The starting design is an antibody Fv modelled against a MADS-box domain-containing protein from Pleosporales, with its long CDR-H3 loop lying along a target strand.

Target: MTPTSRQALPHTRSRRAANNNFQKLTKTLHQKLTKLCLEYDTQVYFLAYRNGRFSGFVSANEAGQPWLPPGQETLVGLTHY

Starting design: VH: QVQLVQSGAEVKKPGSSVKVSCKASGGTYFNYAYSWVRQAPGQGLEWMGWIVLSDGDTNYAQKFQGRVIITADESSNTAYMELNSLKSEDTAVYYCAKRVLLALIENGKPPPKGKPIWGQGTMVTVSS VL: DIVLTQTPLSLPVSLGDQASISCRSSQSLLDSNGNNRLHWYLQKPGQSPKLLIYKASNRSSGVPDRFSGSGSGTDFTLKISRVEAEDLGVYFCSQSRPGVPPTFGAGTKLELK

Co-folded model of the target and the binder:
């Protein structure tokens, strides 16, 4: 019996399955956000942080320019007139 | 940059059908709304319909409802427009145009910017 | 459907002239976010249309500042302060008001006298 014959642990498969599920969910989210932009004339910005990386989606106008949402400071200021 | 390459010119008889393809090549970070717009010789532009590539949602202009079928193949990044029951009035250059609806955000990259792009056009001539 | 009426249909000019093109909409193009959903395209001879101005007054990237758009609601204008040879072609206005089919004006041909 050698220790190397037991290195294929189930948690490696669980990490791959979790990454596949994350990608499937983000594709579904992409489709839903696209419907909001088209059907409800909505500007969206979605940002996720996972495994030390940023990813997300942002709506674009008719010239293909991404929407620039207000920063948190600006957004809070809008509510304190 | 992204290019849209359309299928070649076609000569058709009245009553027949035509199917024009539009393949996107190159580019990155796109979401899929393709419009089909036609231009009769010496005339203006006329919107026919659009498709969202990722889910196949379509919307047709009332004038073409029942005669036009817009489809897409996400795996080949290609949109199609089929026009049935052709008449001489359907003689036109047919354009596809792509618009970015939702751009990807990736670590270390600015969100992509891209003007709407148009294919080179496909001349369809309907004559007896 | 929203009808866009362009005037003039033909605009003969000399190089260096100022040019002005009108687009009138049968319905307001002001959306719920306060944007005028009116756009201008140029189709040069033998080419497909290219976006010049979006949302009435915003220049697309790479468009020279001699092009300007103005107007609101139903009345819109495209101006070229000094016409150059590369500006010749057909100009179209278009609308993208949410919930209705997009439409185009009939076009204005900018040509040399």
């Amino acid at each position: 019996m050698t220790p190397t014959s037991r290195q294929a642990l189930p948690h490696t498969r669980s990490r791959r399955a979790a990454n596949n599920n994350f990608q499937k969910l983000t594709k579904t989210l992409h489709q839903k956000l696209t419907k909001l932009c088209l059907e409800y004339d909505t500007q969206v910005y979605f940002l996720a942080y996972r495994n030390g990386r940023f990813s997300g989606f942002v709506s674009a106008n008719e010239a293909g320019q991404p929407w620039l949402p207000p920063g948190q400071e600006t957004l809070v200021g809008l509510t304190h007139y | 940059q992204v290019q849209l390459v359309q299928s070649g010119a076609e000569v058709k008889k009245p009553g027949s059908s035509v199917k024009v393809s539009c393949k996107a090549s190159g580019g990155t970070y796109f979401n899929y709304a393709y419009s089909w717009v036609r231009q009769a010789p010496g005339q203006g532009l006329e919107w026919m319909g659009w498709i969202v590539l990722s889910d196949g949602d379509t919307n047709y202009a009332q004038k073409f409802q029942g005669r036009v079928i817009i489809t897409a193949d996400e795996s080949s990044n290609t949109a199609y427009m089929e026009l049935n029951s052709l008449k001489s009035e359907d003689t036109a250059v047919y354009y596809c145009a792509k618009r970015v609806l939702l751009a990807l955000i990736e670590n270390g990259k600015p969100p992509p910017k891209g003007k709407p792009i148009w294919g080179q056009g496909t001349m369809v001539t309907v004559s007896s | 459907d929203i009808v866009l009426t362009q005037t003039p249909l033909s605009l003969p000019v000399s190089l260096g002239d100022q040019a002005s093109i009108s687009c009138r909409s049968s319905q307001s193009l002001l959306d719920s976010n306060g944007n005028n959903r009116l756009h201008w395209y140029l189709q040069k001879p033998g080419q497909s249309p290219k976006l010049l101005i979006y949302k009435a007054s915003n220049r697309s990237s790479g468009v020279p500042d001699r092009f300007s758009g103005s107007g609101s609601g139903t009345d819109f204008t495209l101006k070229i302060s000094r016409v150059e040879a590369e500006d010749l072609g057909v100009y179209f206005c278009s609308q993208s008001r949410p919930g209705v089919p997009p439409t185009f004006g009939a076009g204005t041909k900018l040509e040399l006298k």

All structures here are computed, and every verdict on binding is a prediction from a modelled interface, not a measurement. Binder residues carry H: (heavy) or L: (light), target residues have no prefix, and numbering runs sequentially along each chain.

H:Leu101, H:Ala103, H:Ile105 and H:Asn107 form backbone hydrogen bonds with Ala60, Val58, Gly56 and Phe54, respectively. CDR-H2 meets a target helix around Lys35 and Leu38, while the light chain faces acidic Asp41 and the loop containing Glu62 and Ala63.

## Variant 1

Problem: Assess whether L:Y54D damages predicted binding to the target.

Solution: It does; predicted binding suffers. Framework residue L:Tyr54 rests against Ala63 and hydrogen-bonds to Gln65. Aspartate still touches Ala63, but loses the hydrogen bond and brings a negative charge near Glu62, which probably repels it. The starting design remains the current lead.

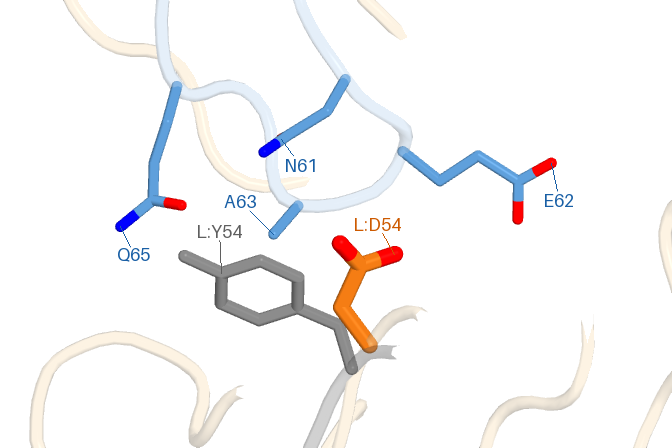
L:Y54D near Glu62, Ala63 and Gln65, with the old side chain gray, the new one orange and target residues blue. Only one of the repeated predictions is pictured each time, with dashes for its possible hydrogen bonds; the text counts only contacts that most of the models share.

## Variant 2

Problem: Choose one label for H:R99Y with H:L102H: beneficial, detrimental, or neutral.

Solution: Strongly detrimental, by prediction. In CDR-H3, H:Arg99 contacts Glu62, and H:Leu102 nestles among His30, Leu33, Phe57 and Ser59. The variant cannot be placed reliably on the target, so its contacts are unknown. Polar histidine may suit the leucine's partly hydrophobic site poorly, but either swap could be responsible. Both are dropped.

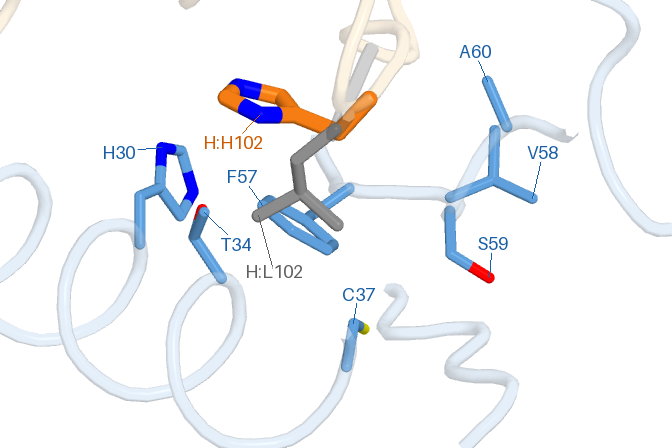
H:L102H with His30, Phe57 and Ser59.

## Variant 3

Problem: If the binder carried H:G114T and L:P98R, would its predicted binding get stronger?

Solution: No, it would be expected to stay about the same. In CDR-H3, threonine preserves glycine's backbone hydrogen bond with Gly64. In CDR-L3, proline touches Asp41; arginine also reaches Glu39 and Tyr40 and bonds to the backbone of Leu38 and Glu39. Elsewhere, H:Asn107 loses its bonds to Phe54 while H:Gly108 picks one up, so gains and losses may cancel. Neither swap is kept.

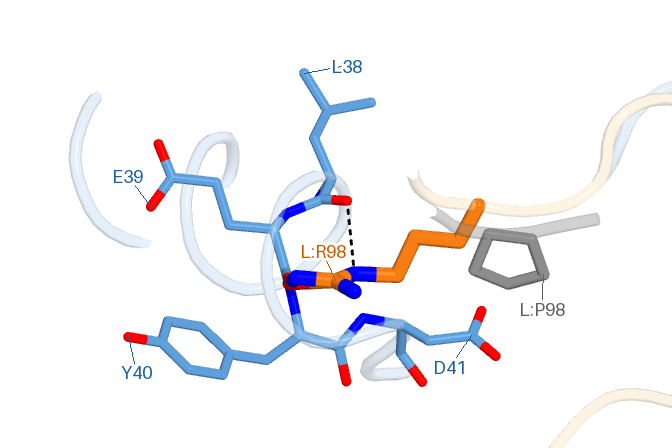
L:P98R beside Leu38, Glu39, Tyr40 and Asp41.

## Variant 4

Problem: Assess whether H:A103Y harms modelled binding.

Solution: It doesn't; modelled binding improves. Alanine at this CDR-H3 position offers only a backbone pairing with Val58. Tyrosine retains that, lays its ring against Val58, Ala60, Gly64 and Pro66, and hydrogen-bonds to the Gly64 backbone. Filling the space between strand and loop apparently outweighs losses elsewhere, including the bond from H:Gly114 to Gly64. This variant becomes the current lead.

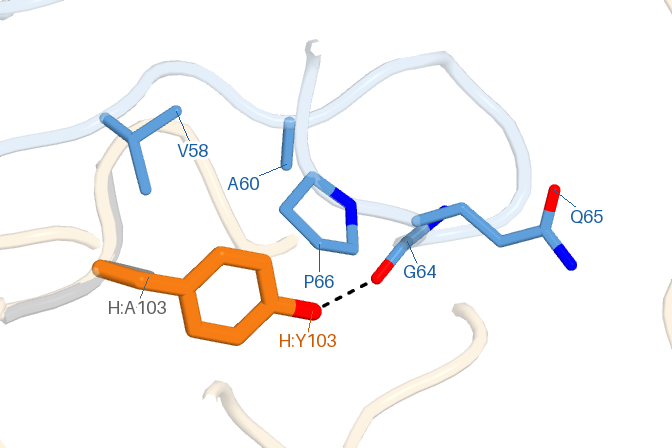
H:A103Y among Val58, Ala60, Gly64 and Pro66.

## Variant 5

Problem: Is H:G114Q with L:G99R beneficial, detrimental, or neutral?

Solution: Beneficial, according to the prediction. H:Gln114 only grazes Ala63 and Gly64, as glycine does. In CDR-L3, L:Gly99 has no consistent contact, whereas arginine lies against Glu39 and Tyr40 and bonds to the Glu39 backbone. A long, positive side chain plausibly suits this acidic helix end, though neither swap is tested alone. Both join the current lead.

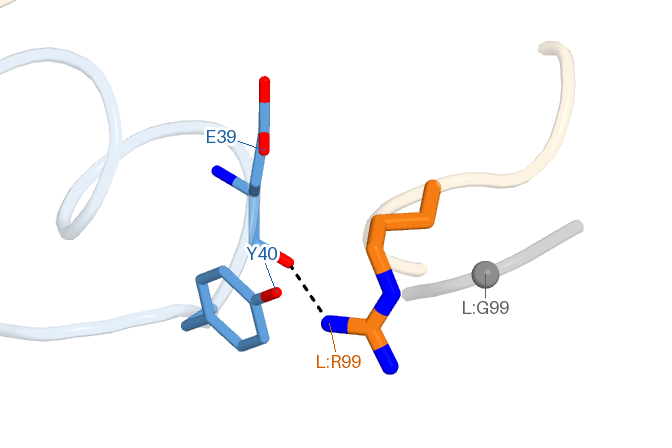
L:G99R next to Glu39 and Tyr40.

## Variant 6

Problem: With H:Y103F and L:R37L, would the binder be expected to bind more strongly?

Solution: No, predicted binding would weaken instead. Phenylalanine keeps the ring contacts but lacks the hydroxyl that bonds to Gly64. In CDR-L1, leucine gives up arginine's salt bridges with Asp41 and Glu62 and hardly reaches either. Both swaps remove polar interactions, and their shares of the loss cannot be separated. The current lead stands.

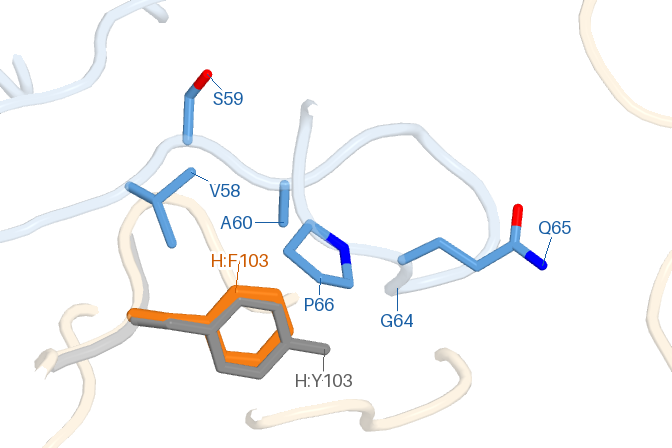
H:Y103F with Val58, Ala60, Gly64 and Pro66.

## Variant 7

Problem: Assess whether H:I105T with H:P116I damages computed binding.

Solution: It does; computed binding suffers badly. In CDR-H3, H:Ile105 sits against Tyr45, Gly56, Phe57 and Val58, and H:Pro116 against Glu62 and Ala63. No trustworthy bound arrangement emerges for the variant. Smaller, polar threonine may cover the hydrophobic patch poorly, or removing proline may loosen the loop. The pair is discarded.

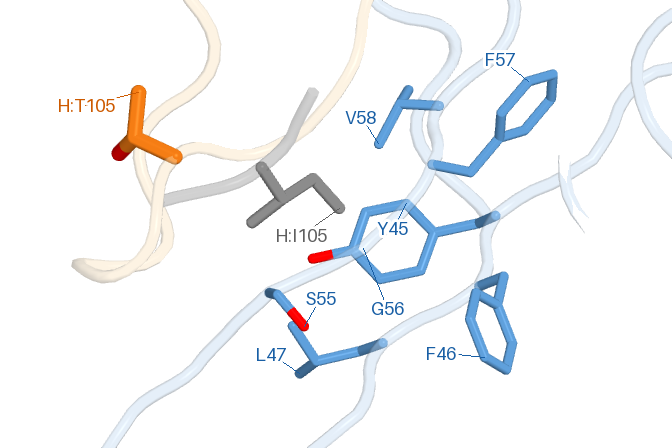
H:I105T near Tyr45, Leu47, Gly56, Phe57 and Val58.

## Variant 8

Problem: Choose one label for H:P111N: beneficial, detrimental, or neutral.

Solution: Detrimental, with a large predicted loss. H:Pro111 in CDR-H3 leans on Val58 and Pro66; with asparagine there, the binder's placement becomes uncertain. Proline supplies both a nonpolar surface and a constrained backbone, and flexible, polar asparagine probably replaces neither. The current lead keeps its proline.

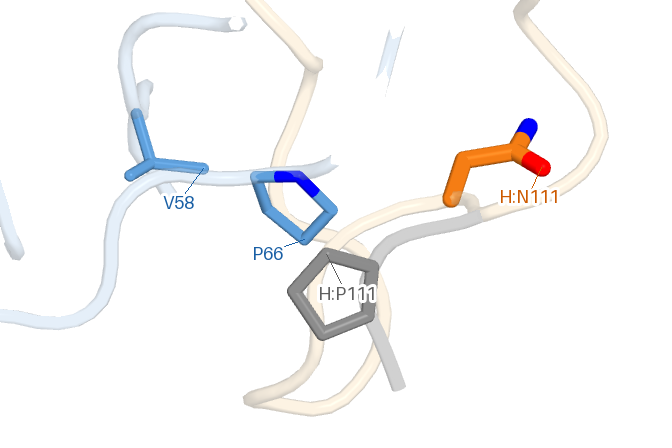
H:P111N beside Val58 and Pro66.

## Variant 9

Problem: If the binder carried H:Y103R and H:Q114H, would its modelled binding get stronger?

Solution: No, it would be expected to weaken sharply. H:Tyr103 fills the space by Val58 and Pro66, while H:Gln114 merely brushes the target. The variant yields no dependable complex to inspect. Putting a charge in place of the ring seems the likelier cause, but the histidine cannot be excluded. Neither swap goes forward.

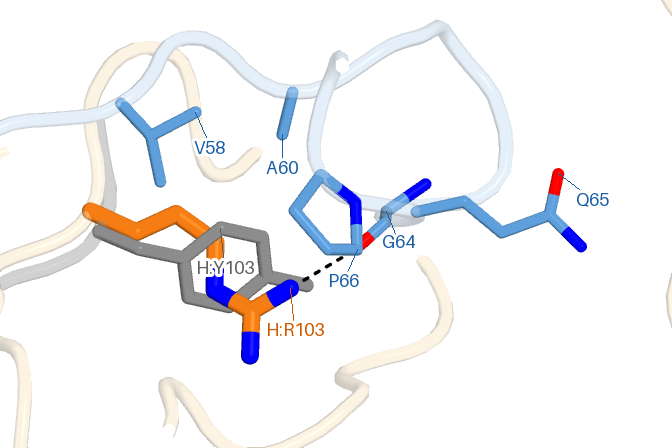
H:Y103R among Val58, Ala60, Gly64 and Pro66.

## Variant 10

Problem: Assess whether H:P110I with L:R37K hurts predicted binding.

Solution: It doesn't; predicted binding improves. H:Pro110 in CDR-H3 makes no lasting contact, but isoleucine settles onto Val58 and Pro66, taking over from H:Pro111. L:Lys37 maintains arginine's salt bridges with Asp41 and Glu62, and H:Ile105 adds contact with Leu47 and Ser55. Better hydrophobic coverage is a reasonable explanation, although the swaps are only tested together. This variant becomes the current lead.

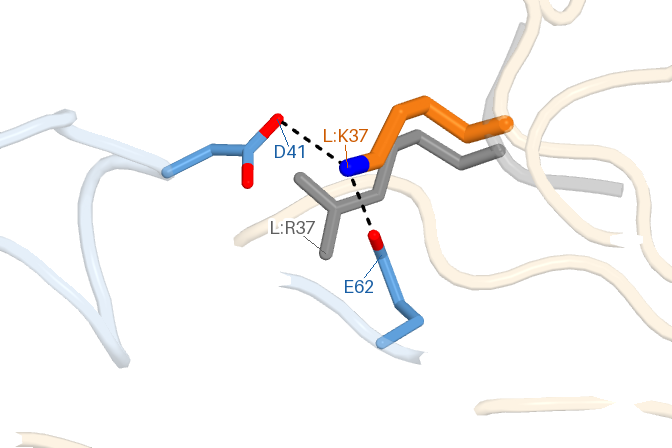
L:R37K with Asp41 and Glu62.

## Variant 11

Problem: Which label fits L:Y54R: beneficial, detrimental, or neutral?

Solution: Detrimental, in the model. Arginine keeps this framework position's contact with Ala63 but loses tyrosine's hydrogen bond to Gln65. Since both negative and positive replacements do worse, the ring and its hydroxyl probably matter more than charge here. The tyrosine stays.

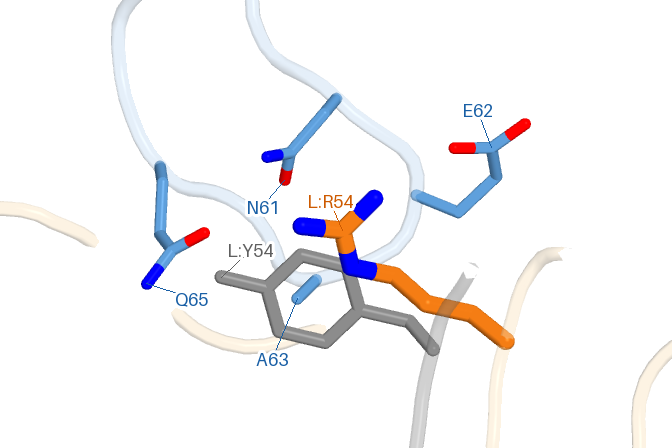
L:Y54R near Glu62, Ala63 and Gln65.

## Variant 12

Problem: Would H:K113P strengthen predicted binding?

Solution: No, predicted binding would stay about the same. H:Lys113 in CDR-H3 touches Gly64 and Gln65; proline touches Pro66 instead. L:Tyr54 loses its bond to Gln65, and H:Ile105 its contact with Ser55. The exchange appears roughly even, and suggests that the Gln65 bond alone does not explain the value of L:Tyr54. The current lead is unchanged.

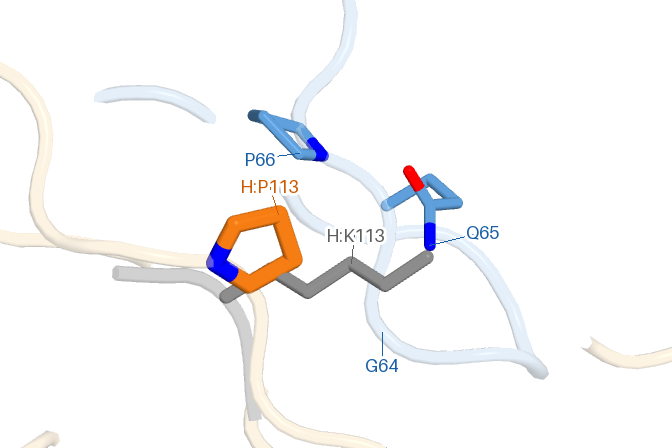
H:K113P beside Gly64, Gln65 and Pro66.

## Variant 13

Problem: Assess whether H:Y29D with H:Y34I damages modelled binding.

Solution: It doesn't; modelled binding is stable. Neither CDR-H1 position engages the target consistently before or after, which probably explains the tolerance. Elsewhere, H:Arg99 trades bonds to the Ala60 and Asn61 backbone for contact with Glu62. The swaps are not adopted.

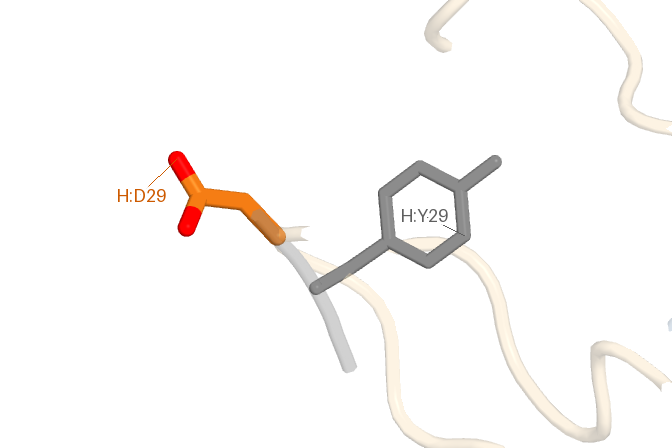
H:Y29D, with no target residue near enough to draw.

## Variant 14

Problem: Choose one label for H:N107D with H:K113P: beneficial, detrimental, or neutral.

Solution: Neutral, as computed. In CDR-H3, aspartate preserves asparagine's backbone pairing with Phe54 and adds a salt bridge to Arg53. Proline again shifts contact to Pro66, and L:Tyr54 again loses its Gln65 bond. Because H:K113P alone is also neutral, the salt bridge seems to add little. The current lead stands.

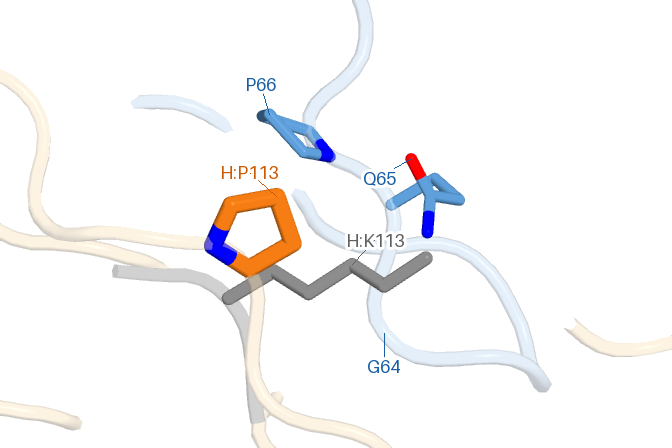
H:K113P in this variant, with Gly64, Gln65 and Pro66.

## Variant 15

Problem: If the binder carried H:K115R, would its predicted binding get stronger?

Solution: No, it would be expected to remain much the same. Lysine and arginine both just skim Ala63 from this CDR-H3 position, so the swap preserves the charge and builds no new contact. It is not kept.

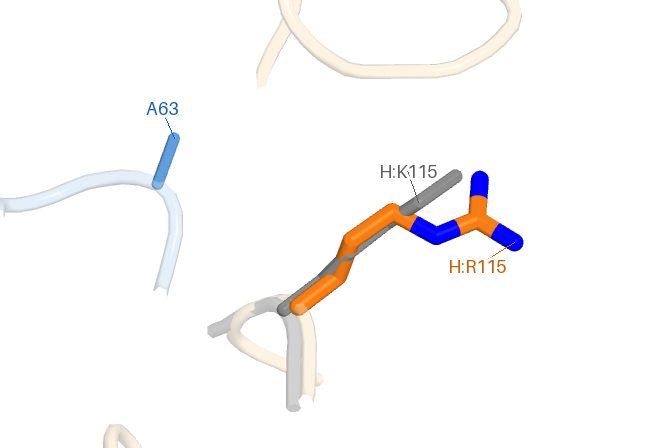
H:K115R next to Ala63.

## The final design

Variant 10 is the best overall, carrying H:A103Y, H:P110I, H:G114Q, L:R37K and L:G99R. Its predicted binding is far better than the starting design's, with moderate confidence in the modelled interface.

Final design: VH: QVQLVQSGAEVKKPGSSVKVSCKASGGTYFNYAYSWVRQAPGQGLEWMGWIVLSDGDTNYAQKFQGRVIITADESSNTAYMELNSLKSEDTAVYYCAKRVLLYLIENGKIPPKQKPIWGQGTMVTVSS VL: DIVLTQTPLSLPVSLGDQASISCRSSQSLLDSNGNNKLHWYLQKPGQSPKLLIYKASNRSSGVPDRFSGSGSGTDFTLKISRVEAEDLGVYFCSQSRPRVPPTFGAGTKLELK

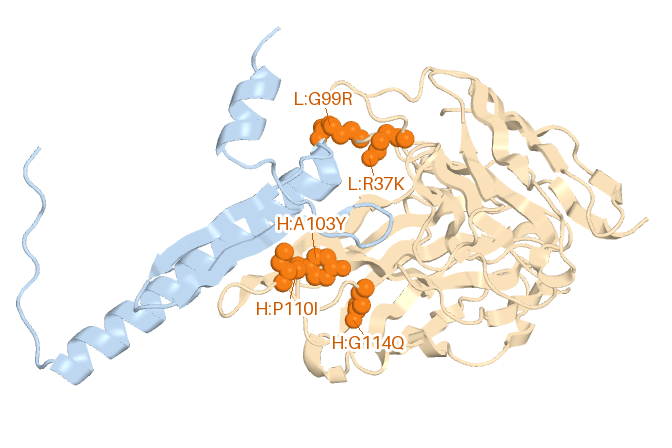
The whole final complex, with the target pale blue, the binder pale orange and side chains that differ from the start as orange spheres.

## What the target wants

The predictions favor a CDR-H3 that pairs its backbone with the strand from Phe54 to Ala60 and covers nearby surfaces with hydrophobic side chains: H:Leu101, H:Leu102, H:Ile105 and H:Ile110. The clearest single gain is H:Tyr103, with its ring between strand and loop and its hydroxyl reaching Gly64. On the light chain, they favor keeping L:Tyr54 and, judging from paired swaps, positive side chains: L:Lys37 or L:Arg37 facing Asp41 and Glu62, and L:Arg99 beside Glu39.

They argue against charged replacements for L:Tyr54 and against asparagine in place of H:Pro111. Paired swaps also caution against histidine for H:Leu102, threonine for H:Ile105, arginine for H:Tyr103, and removing the charge facing Asp41 and Glu62. The swaps tried at H:Tyr29, H:Tyr34, H:Asn107, H:Lys113 and H:Lys115 make little predicted difference.